The target is a portion of lysine--tRNA ligase from Pseudomonadota, the enzyme that attaches lysine to its tRNA. The site is a largely helical surface of leucines and aromatic rings, edged with charged residues.

Target sequence: MLLNLVSAANASNKDVLWGFIKREAPDATPETDPLLDHLVGYALRYYADFVAPTKKFRAADAKERAALEDLATRLENWDGALDGETLQTMVFAVGTEHAFDPLRLWFTAIYEVCLGQSQGPRFGGFIALYGVKESAKLIRDSLARG

Starting binder, an 83-residue minibinder: GDSDEEIKELVRELKRYRTEFMREMERGMSREEFREGISQIIDMLIKLAIRIPKSGNSKELIEEVERMLEFTEEARKKYRREQ

Modelled complex:
Amino acid sequence: MLLNLVSAANASNKDVLWGFIKREAPDATPETDPLLDHLVGYALRYYADFVAPTKKFRAADAKERAALEDLATRLENWDGALDGETLQTMVFAVGTEHAFDPLRLWFTAIYEVCLGQSQGPRFGGFIALYGVKESAKLIRDSLARG
Amino acid sequence: GDSDEEIKELVRELKRYRTEFMREMERGMSREEFREGISQIIDMLIKLAIRIPKSGNSKELIEEVERMLEFTEEARKKYRREQ
Repeated sequence: MLLNLVSAANASNKDVLWGFIKREAPDATPETDPLLDHLVGYALRYYADFVAPTKKFRAADAKERAALEDLATRLENWDGALDGETLQTMVFAVGTEHAFDPLRLWFTAIYEVCLGQSQGPRFGGFIALYGVKESAKLIRDSLARG
Repeated sequence: GDSDEEIKELVRELKRYRTEFMREMERGMSREEFREGISQIIDMLIKLAIRIPKSGNSKELIEEVERMLEFTEEARKKYRREQ
């Protein structure tokens, strides 16, 4: 579960992995938990060997860019509930308001542009776990990539 | 207590999963199957390591985690050579 989220988010350094670990073990540090730090190192090697080569990022087209910029803006200004269902409803609304039909094309754009993969987790649930601000930054960084 | 039972269950699940992963590797695994299997083992090891007590006698649990890490590393090397 944790490693799948990190892999979806294209996490490639110890700080991101340790961020997820601290959500379950807030007092853990690399200094106090060298076994965990060793495992983080293995996870990064796994990412480099088996996940990073499978990532296939593409640029957003004009419609996809507009929708992703809208989504990032809504996340940056988000003042609603932080649960995955509420966030998923907003993610759906962006897709319908930007005329994605069928709506699966919107989710394909999110996955291919932002996560570098053809499928992925329900993005509302992803945002709830990854973080609202962190997800907005991910989207902005993805759009800046090209 | 409650933590001890969770640890025992995680160790049991991990050993079961390792045995099944070894069997599937002998049959031949797709790149996706191998990726998912290793990811699951690493996730289980992280969950276990979070729960290992920092004080007290945890030597056997730490050694078990280290053996599983060696297993995953040897599996990764073998798989890469056979690609």

The binder's second and third helices face the site. Substitutions are always in the binder, and the residues they touch belong to the target. All structures and binding outcomes here are computational estimates, and none has been measured.

## Design 1: positions 65 and 76

Binder V65 touches target L35 and L39, while R76 pairs with D49, touches F50 and sits near the like-charged R45. Are V to A at position 65 and R to A at position 76 expected to increase affinity?

Prediction: No real change is expected, so the starting binder remains the working design. The alanines keep L35 and F50, respectively. Losing the repulsion may offset losing the salt bridge.

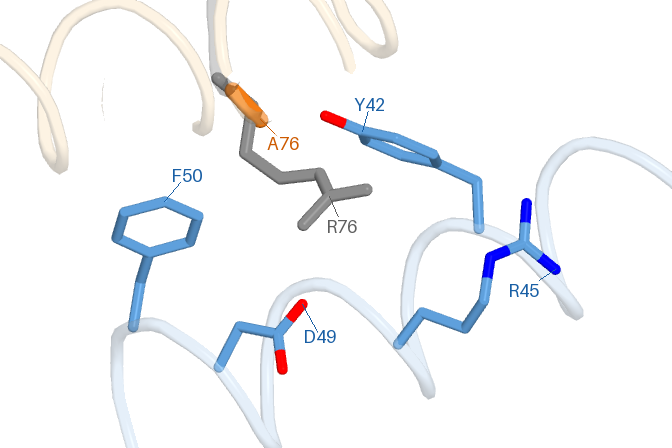
R to A at position 76, with the old side chain gray, the new one orange, and target Y42, R45, D49 and F50 blue. Dashes in these pictures mark polar contacts in a single prediction; only those that persist from model to model count as bonds in the text.

## Design 2: positions 73 and 76

Binder E73 rests on target Y42 and pairs with R45, and R76 meets D49 and F50. Do E to K at position 73 and R to A at position 76 give tighter, looser or the same binding?

Prediction: Tighter, and this becomes the working design. K73 keeps Y42, A76 keeps F50, and binder R80 now also reaches F50. Both original salt bridges vanish, so the contacts do not readily explain the gain.

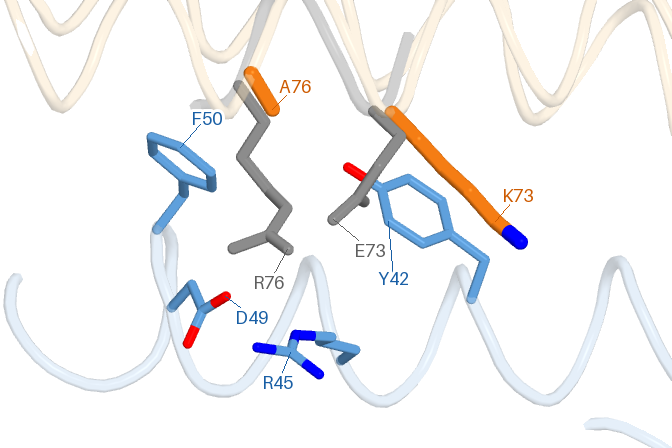
E to K at position 73 and R to A at position 76, beside target Y42, R45, D49 and F50.

## Design 3: positions 38, 69 and 73

Binder I38 touches target Y46, L69 touches H38, L39 and Y42, and K73 touches Y42. Are I to V at position 38, L to S at position 69 and K to L at position 73 likely to reinforce the interaction?

Prediction: No, it is likely to be badly undermined. No reliable pose emerges. A small, polar serine may leave the hydrophobic patch at position 69 unfilled.

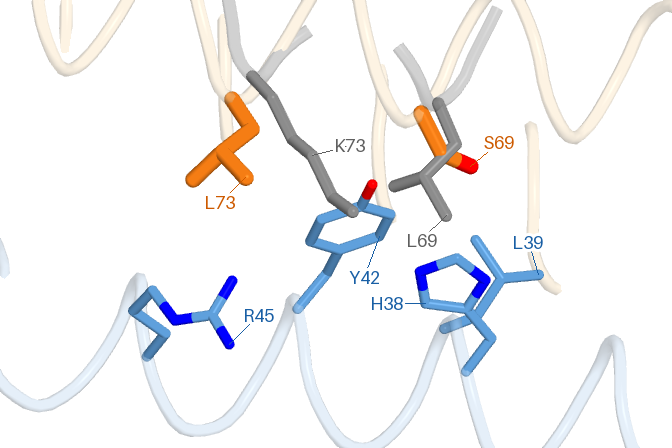
L to S at position 69 and K to L at position 73, beside target H38, L39, Y42 and R45.

## Design 4: positions 39, 46 and 66

Binder S39 grazes target L3, N4 and Y46, I46 contacts L2, I21 and L39, and E66 touches L35. Do S to T at position 39, I to F at position 46 and E to Y at position 66 make a stronger binder?

Prediction: No, a weaker one. F46 adds L36, V40 and A43, and Y66 adds H38, but binder I50 loses I21 and L69 loses H38. The rings may displace their neighbors.

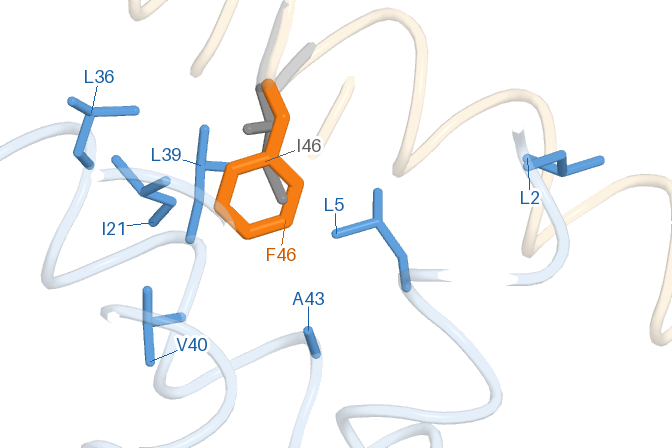
I to F at position 46, among target I21, L36, L39, V40 and A43.

## Design 5: positions 34, 51 and 66

Binder F34 lies against target F50, R51 pairs with E24, and E66 touches L35. Do F to Q at position 34, R to E at position 51 and E to P at position 66 enhance binding?

Prediction: No, they sharply reduce it, leaving no dependable pose. Losing an aromatic contact, reversing a charge and putting proline in a helix could each contribute.

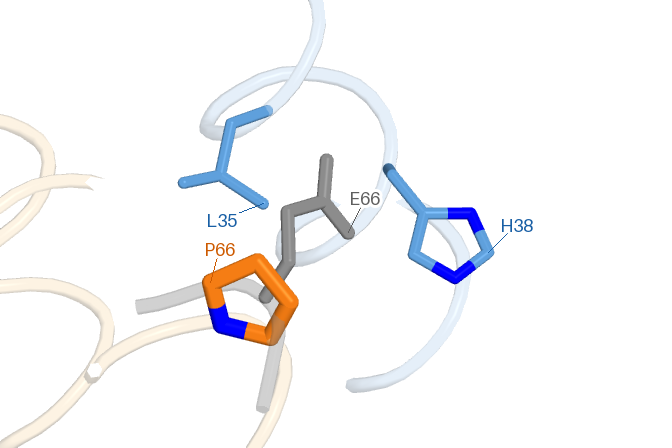
E to P at position 66, beside target L35 and H38.

## Design 6: positions 62 and 80

Binder I62 touches target L35, while R80 pairs with D49 and touches F50. With I to F at position 62 and R to Y at position 80, would the binder hold less well?

Prediction: Yes, far less well. The rings keep L35 and F50, but the D49 salt bridge goes, and binder F34 and I46 lose F50 and I21. Lost charge or added bulk could be responsible.

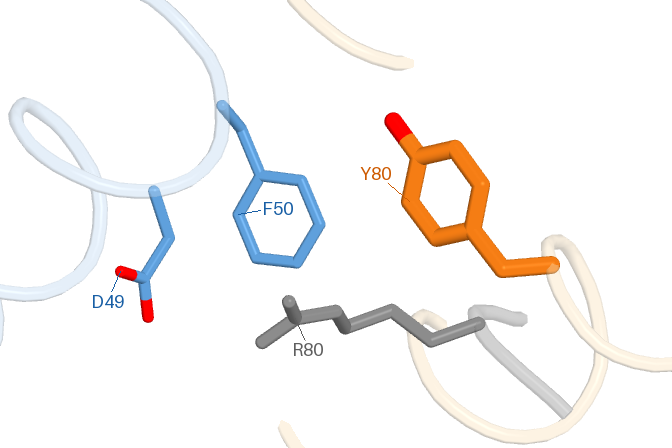
R to Y at position 80, beside target D49 and F50.

## Design 7: positions 62 and 80 again

Again, binder I62 meets target L35, and R80 meets D49 and F50. Are I to L at position 62 and R to K at position 80 expected to increase affinity?

Prediction: No real change is expected, and the working design stays. L62 keeps L35, and K80 keeps F50 and the D49 salt bridge. Preserving aliphatic character and positive charge seems sufficient here.

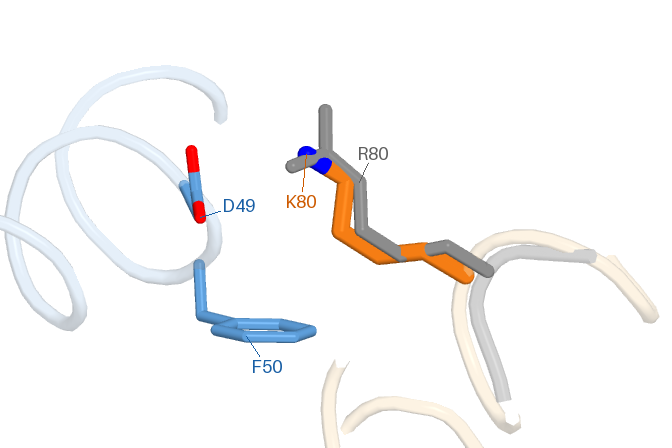
R to K at position 80, beside target D49 and F50.

## Design 8: positions 36, 43 and 80

Binder E36 has no lasting contact, D43 hydrogen-bonds to the backbone of target M1 and L3, and R80 pairs with D49. What is the verdict on E to A at position 36, D to P at position 43 and R to I at position 80?

Prediction: Much looser. P43 touches only L3 and I80 only F50. Polar links disappear at both positions, and proline may distort the helix.

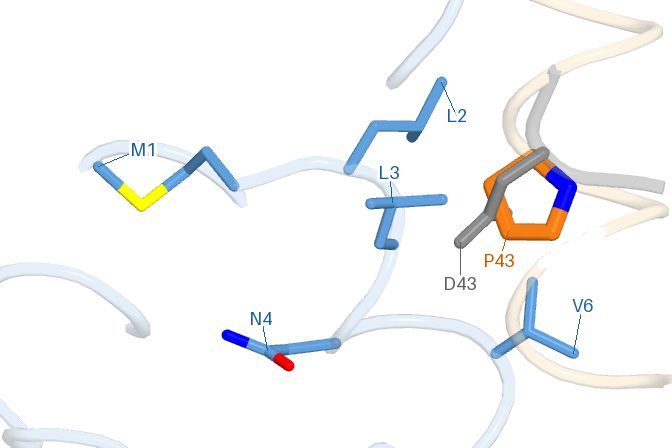
D to P at position 43, beside target M1, L2 and L3.

## Design 9: positions 35, 46 and 69

Binder R35 meets target Y46, F50 and V51, I46 meets L2, I21 and L39, and L69 meets H38, L39 and Y42. Are R to E at position 35, I to F at position 46 and L to N at position 69 likely to reinforce the interaction?

Prediction: No, it is likely undermined. E35 hydrogen-bonds to T54, but F46 touches just I21 and L36, and N69 just L39. Thinner hydrophobic packing probably outweighs the new bond.

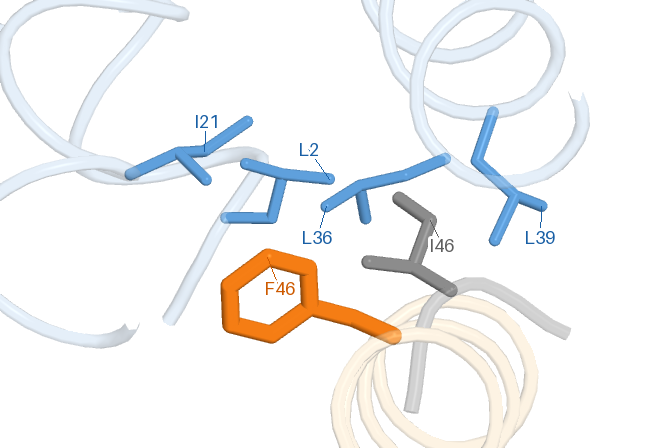
I to F at position 46, among target L2, I21, L36 and L39.

## Design 10: positions 65 and 69

Binder V65 touches target L35, and L69 spans H38, L39 and Y42. Do V to A at position 65 and L to A at position 69 make a stronger binder?

Prediction: No, a far weaker one, with no trustworthy pose. Design 1 tolerates A65, which points to the loss of L69, though the background differs.

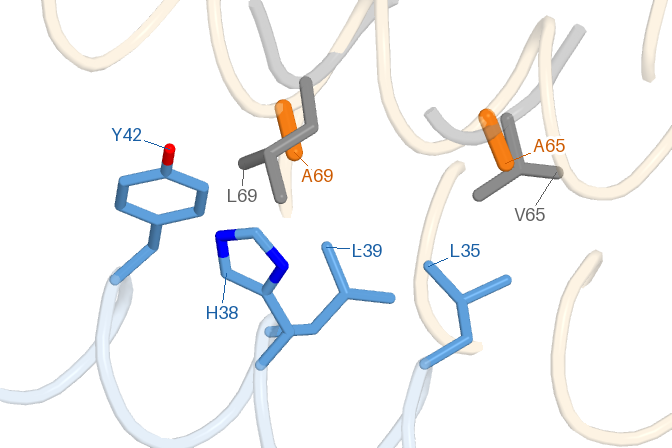
V to A at position 65 and L to A at position 69, facing target L35, H38, L39 and Y42.

## Design 11: positions 38, 46 and 76

Binder I38 touches target Y46, I46 touches L2, I21 and L39, and A76 touches F50. Do I to L at position 38, I to L at position 46 and A to L at position 76 enhance binding?

Prediction: No, they reduce it. L38 and L76 keep their partners, but L46 misses I21, and binder K54 loses its salt bridge to D33. Shape seems to matter alongside hydrophobicity.

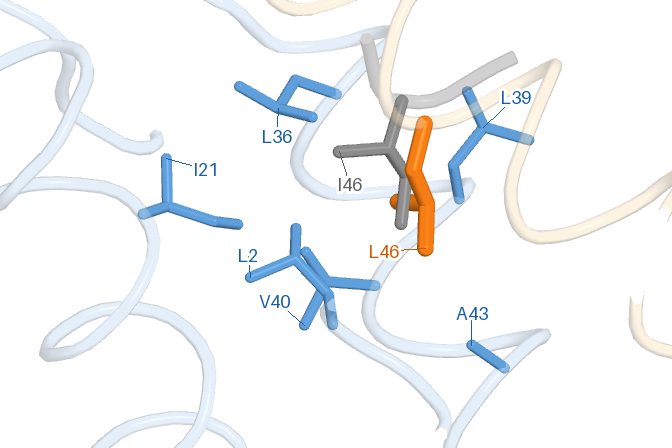
I to L at position 46, among target L2, I21, L36 and L39.

## Design 12: positions 42, 43 and 76

Binder I42 contacts target L3, Y42 and Y46, D43 bonds to the M1 and L3 backbone, and A76 touches F50. With I to V at position 42, D to S at position 43 and A to I at position 76, would the binder hold less well?

Prediction: Yes, far less well. I76 gains Y46, but V42 loses it and S43 drops the hydrogen bonds. The shorter side chains probably lack reach.

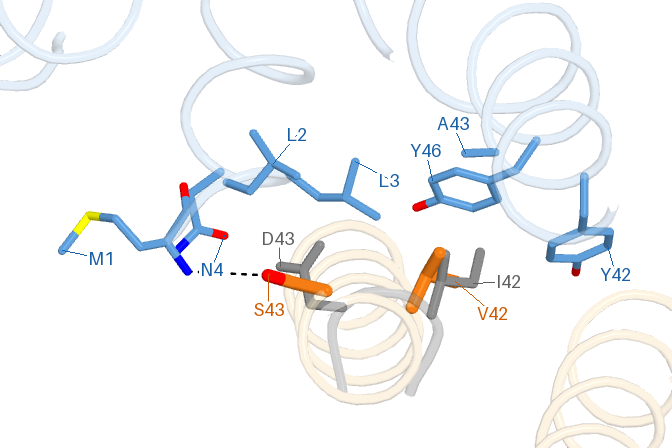
I to V at position 42 and D to S at position 43, near target M1, L3, Y42 and Y46.

## Design 13: positions 39, 49 and 80

Binder S39 grazes target L3, N4 and Y46, A49 sits against L35 and L36, and R80 pairs with D49. Are S to D at position 39, A to E at position 49 and R to K at position 80 expected to increase affinity?

Prediction: No, a decrease is expected. D39 still only grazes the target, and K80 now only brushes D49 and F50. E49 puts a charge among leucines and near the negative D33, probably a poor match.

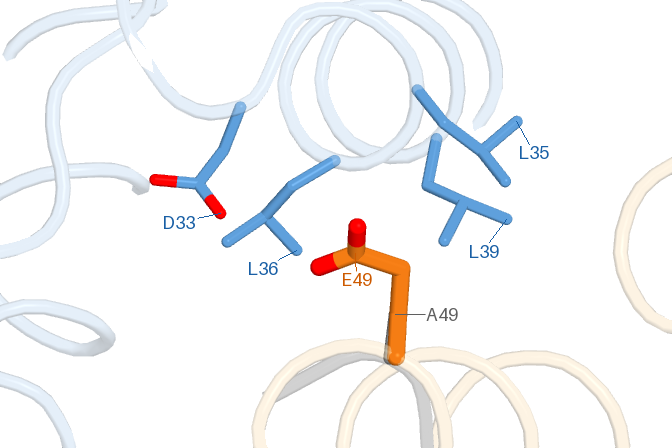
A to E at position 49, beside target D33, L35, L36 and L39.

## Design 14: positions 49 and 54

Binder A49 nestles against target L35 and L36, and K54 pairs with D33. What is the verdict on A to W at position 49 and K to N at position 54?

Prediction: Much looser, with no convincing pose. Tryptophan may be too large for this spot, and asparagine cannot form a salt bridge.

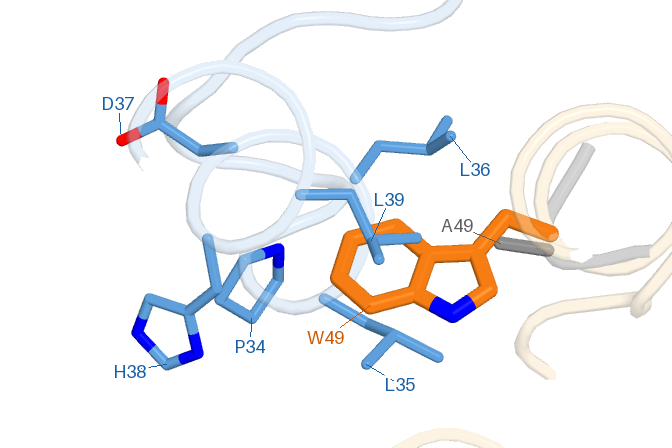
A to W at position 49, laid onto the working design's pose beside target L35, L36 and L39.

## Design 15: positions 31, 35 and 53

Binder R31 and P53 have no lasting contacts, while R35 touches target F50 and V51 and bonds to Y46 through its backbone. Are R to Y at position 31, R to L at position 35 and P to K at position 53 likely to reinforce the interaction?

Prediction: Yes, likely reinforced, and this becomes the working design. Y31 touches T54 and F50, hydrogen-bonding to the latter's backbone. Binder L35 keeps the backbone bond and lies against Y46 and F50. K53 pairs with D27 and D33, while binder R51 and K54 lose their salt bridges. Better aromatic coverage and a positive charge at the acidic loop may both help.

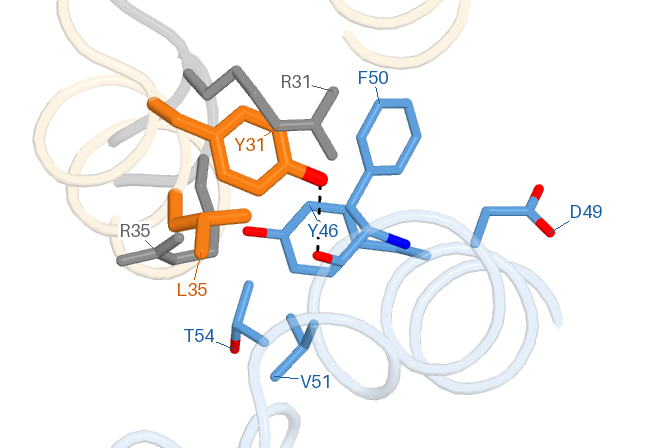
R to Y at position 31 and R to L at position 35, beside target Y46, F50, V51 and T54.

## Design 16: positions 34 and 73

Binder F34 touches target F50, and K73 rests on Y42 near the like-charged R45. Do F to Y at position 34 and K to D at position 73 make a stronger binder?

Prediction: No, a weaker one. Y34 keeps F50 and D73 hydrogen-bonds to Y42, but no salt bridge to R45 forms, and binder I42 loses V6. The contacts leave the cause unclear.

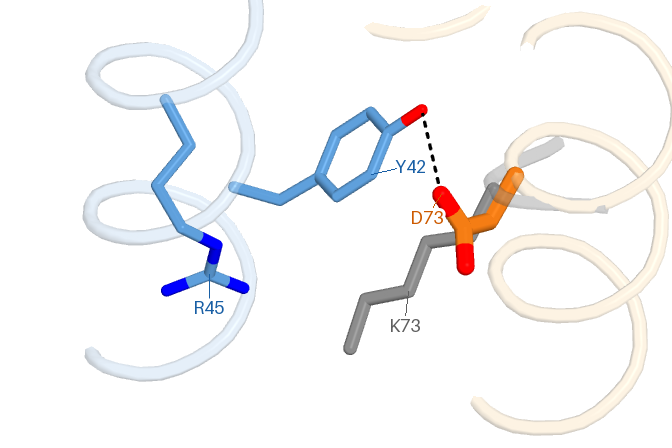
K to D at position 73, beside target Y42 and R45.

## Design 17: positions 34, 46 and 47

Binder F34 touches target F50, I46 touches I21 and L39, and K47 has no lasting contact. Do F to L at position 34, I to Q at position 46 and K to L at position 47 enhance binding?

Prediction: No, they reduce it. L34 keeps F50 and L47 finds no steady partner. Q46 trades I21 and L39 for L2, suggesting that a polar side chain suits this hydrophobic patch poorly.

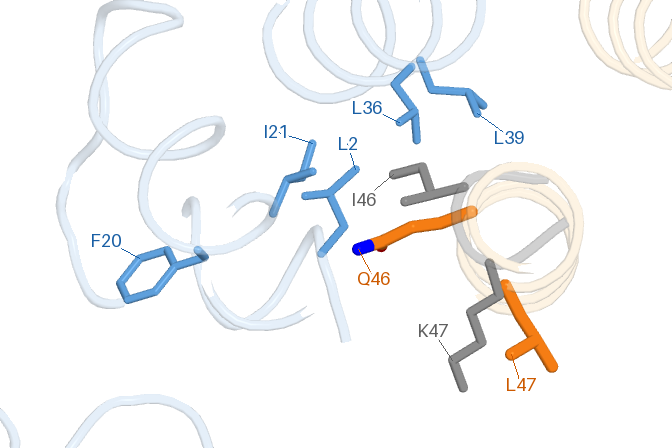
I to Q at position 46 and K to L at position 47, near target L2, I21, L36 and L39.

## What this target wants

Design 15 is the best overall, predicted to bind far better than the starting binder. It carries Y31, L35 and K53, plus K73 and A76 from design 2.

Final binder: GDSDEEIKELVRELKRYRTEFMREMERGMSYEEFLEGISQIIDMLIKLAIRIKKSGNSKELIEEVERMLEFTKEAAKKYRREQ

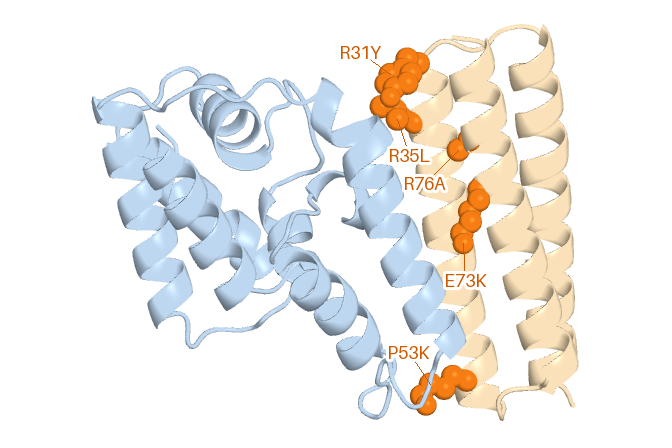
The final complex, with the target pale blue, the binder pale orange and side chains that differ from the start as orange spheres.

The predictions favor a closely fitted hydrophobic center: binder I42 against target Y42 and Y46, I46 against I21 and L39, a small A49 against L35 and L36, and L69 across H38, L39 and Y42. They also favor covering target Y46 and F50 with binder Y31, F34, L35, I38 and a compact A76.

At the edges, they favor K53 by target D27 and D33, K73 on Y42, and a positive residue at position 80 for D49. They disfavor replacing I46 or D43, small or polar residues at 69, bulk or negative charge at 49, and new prolines in the contacting helices. Because every design combines substitutions, each of these preferences is an inference.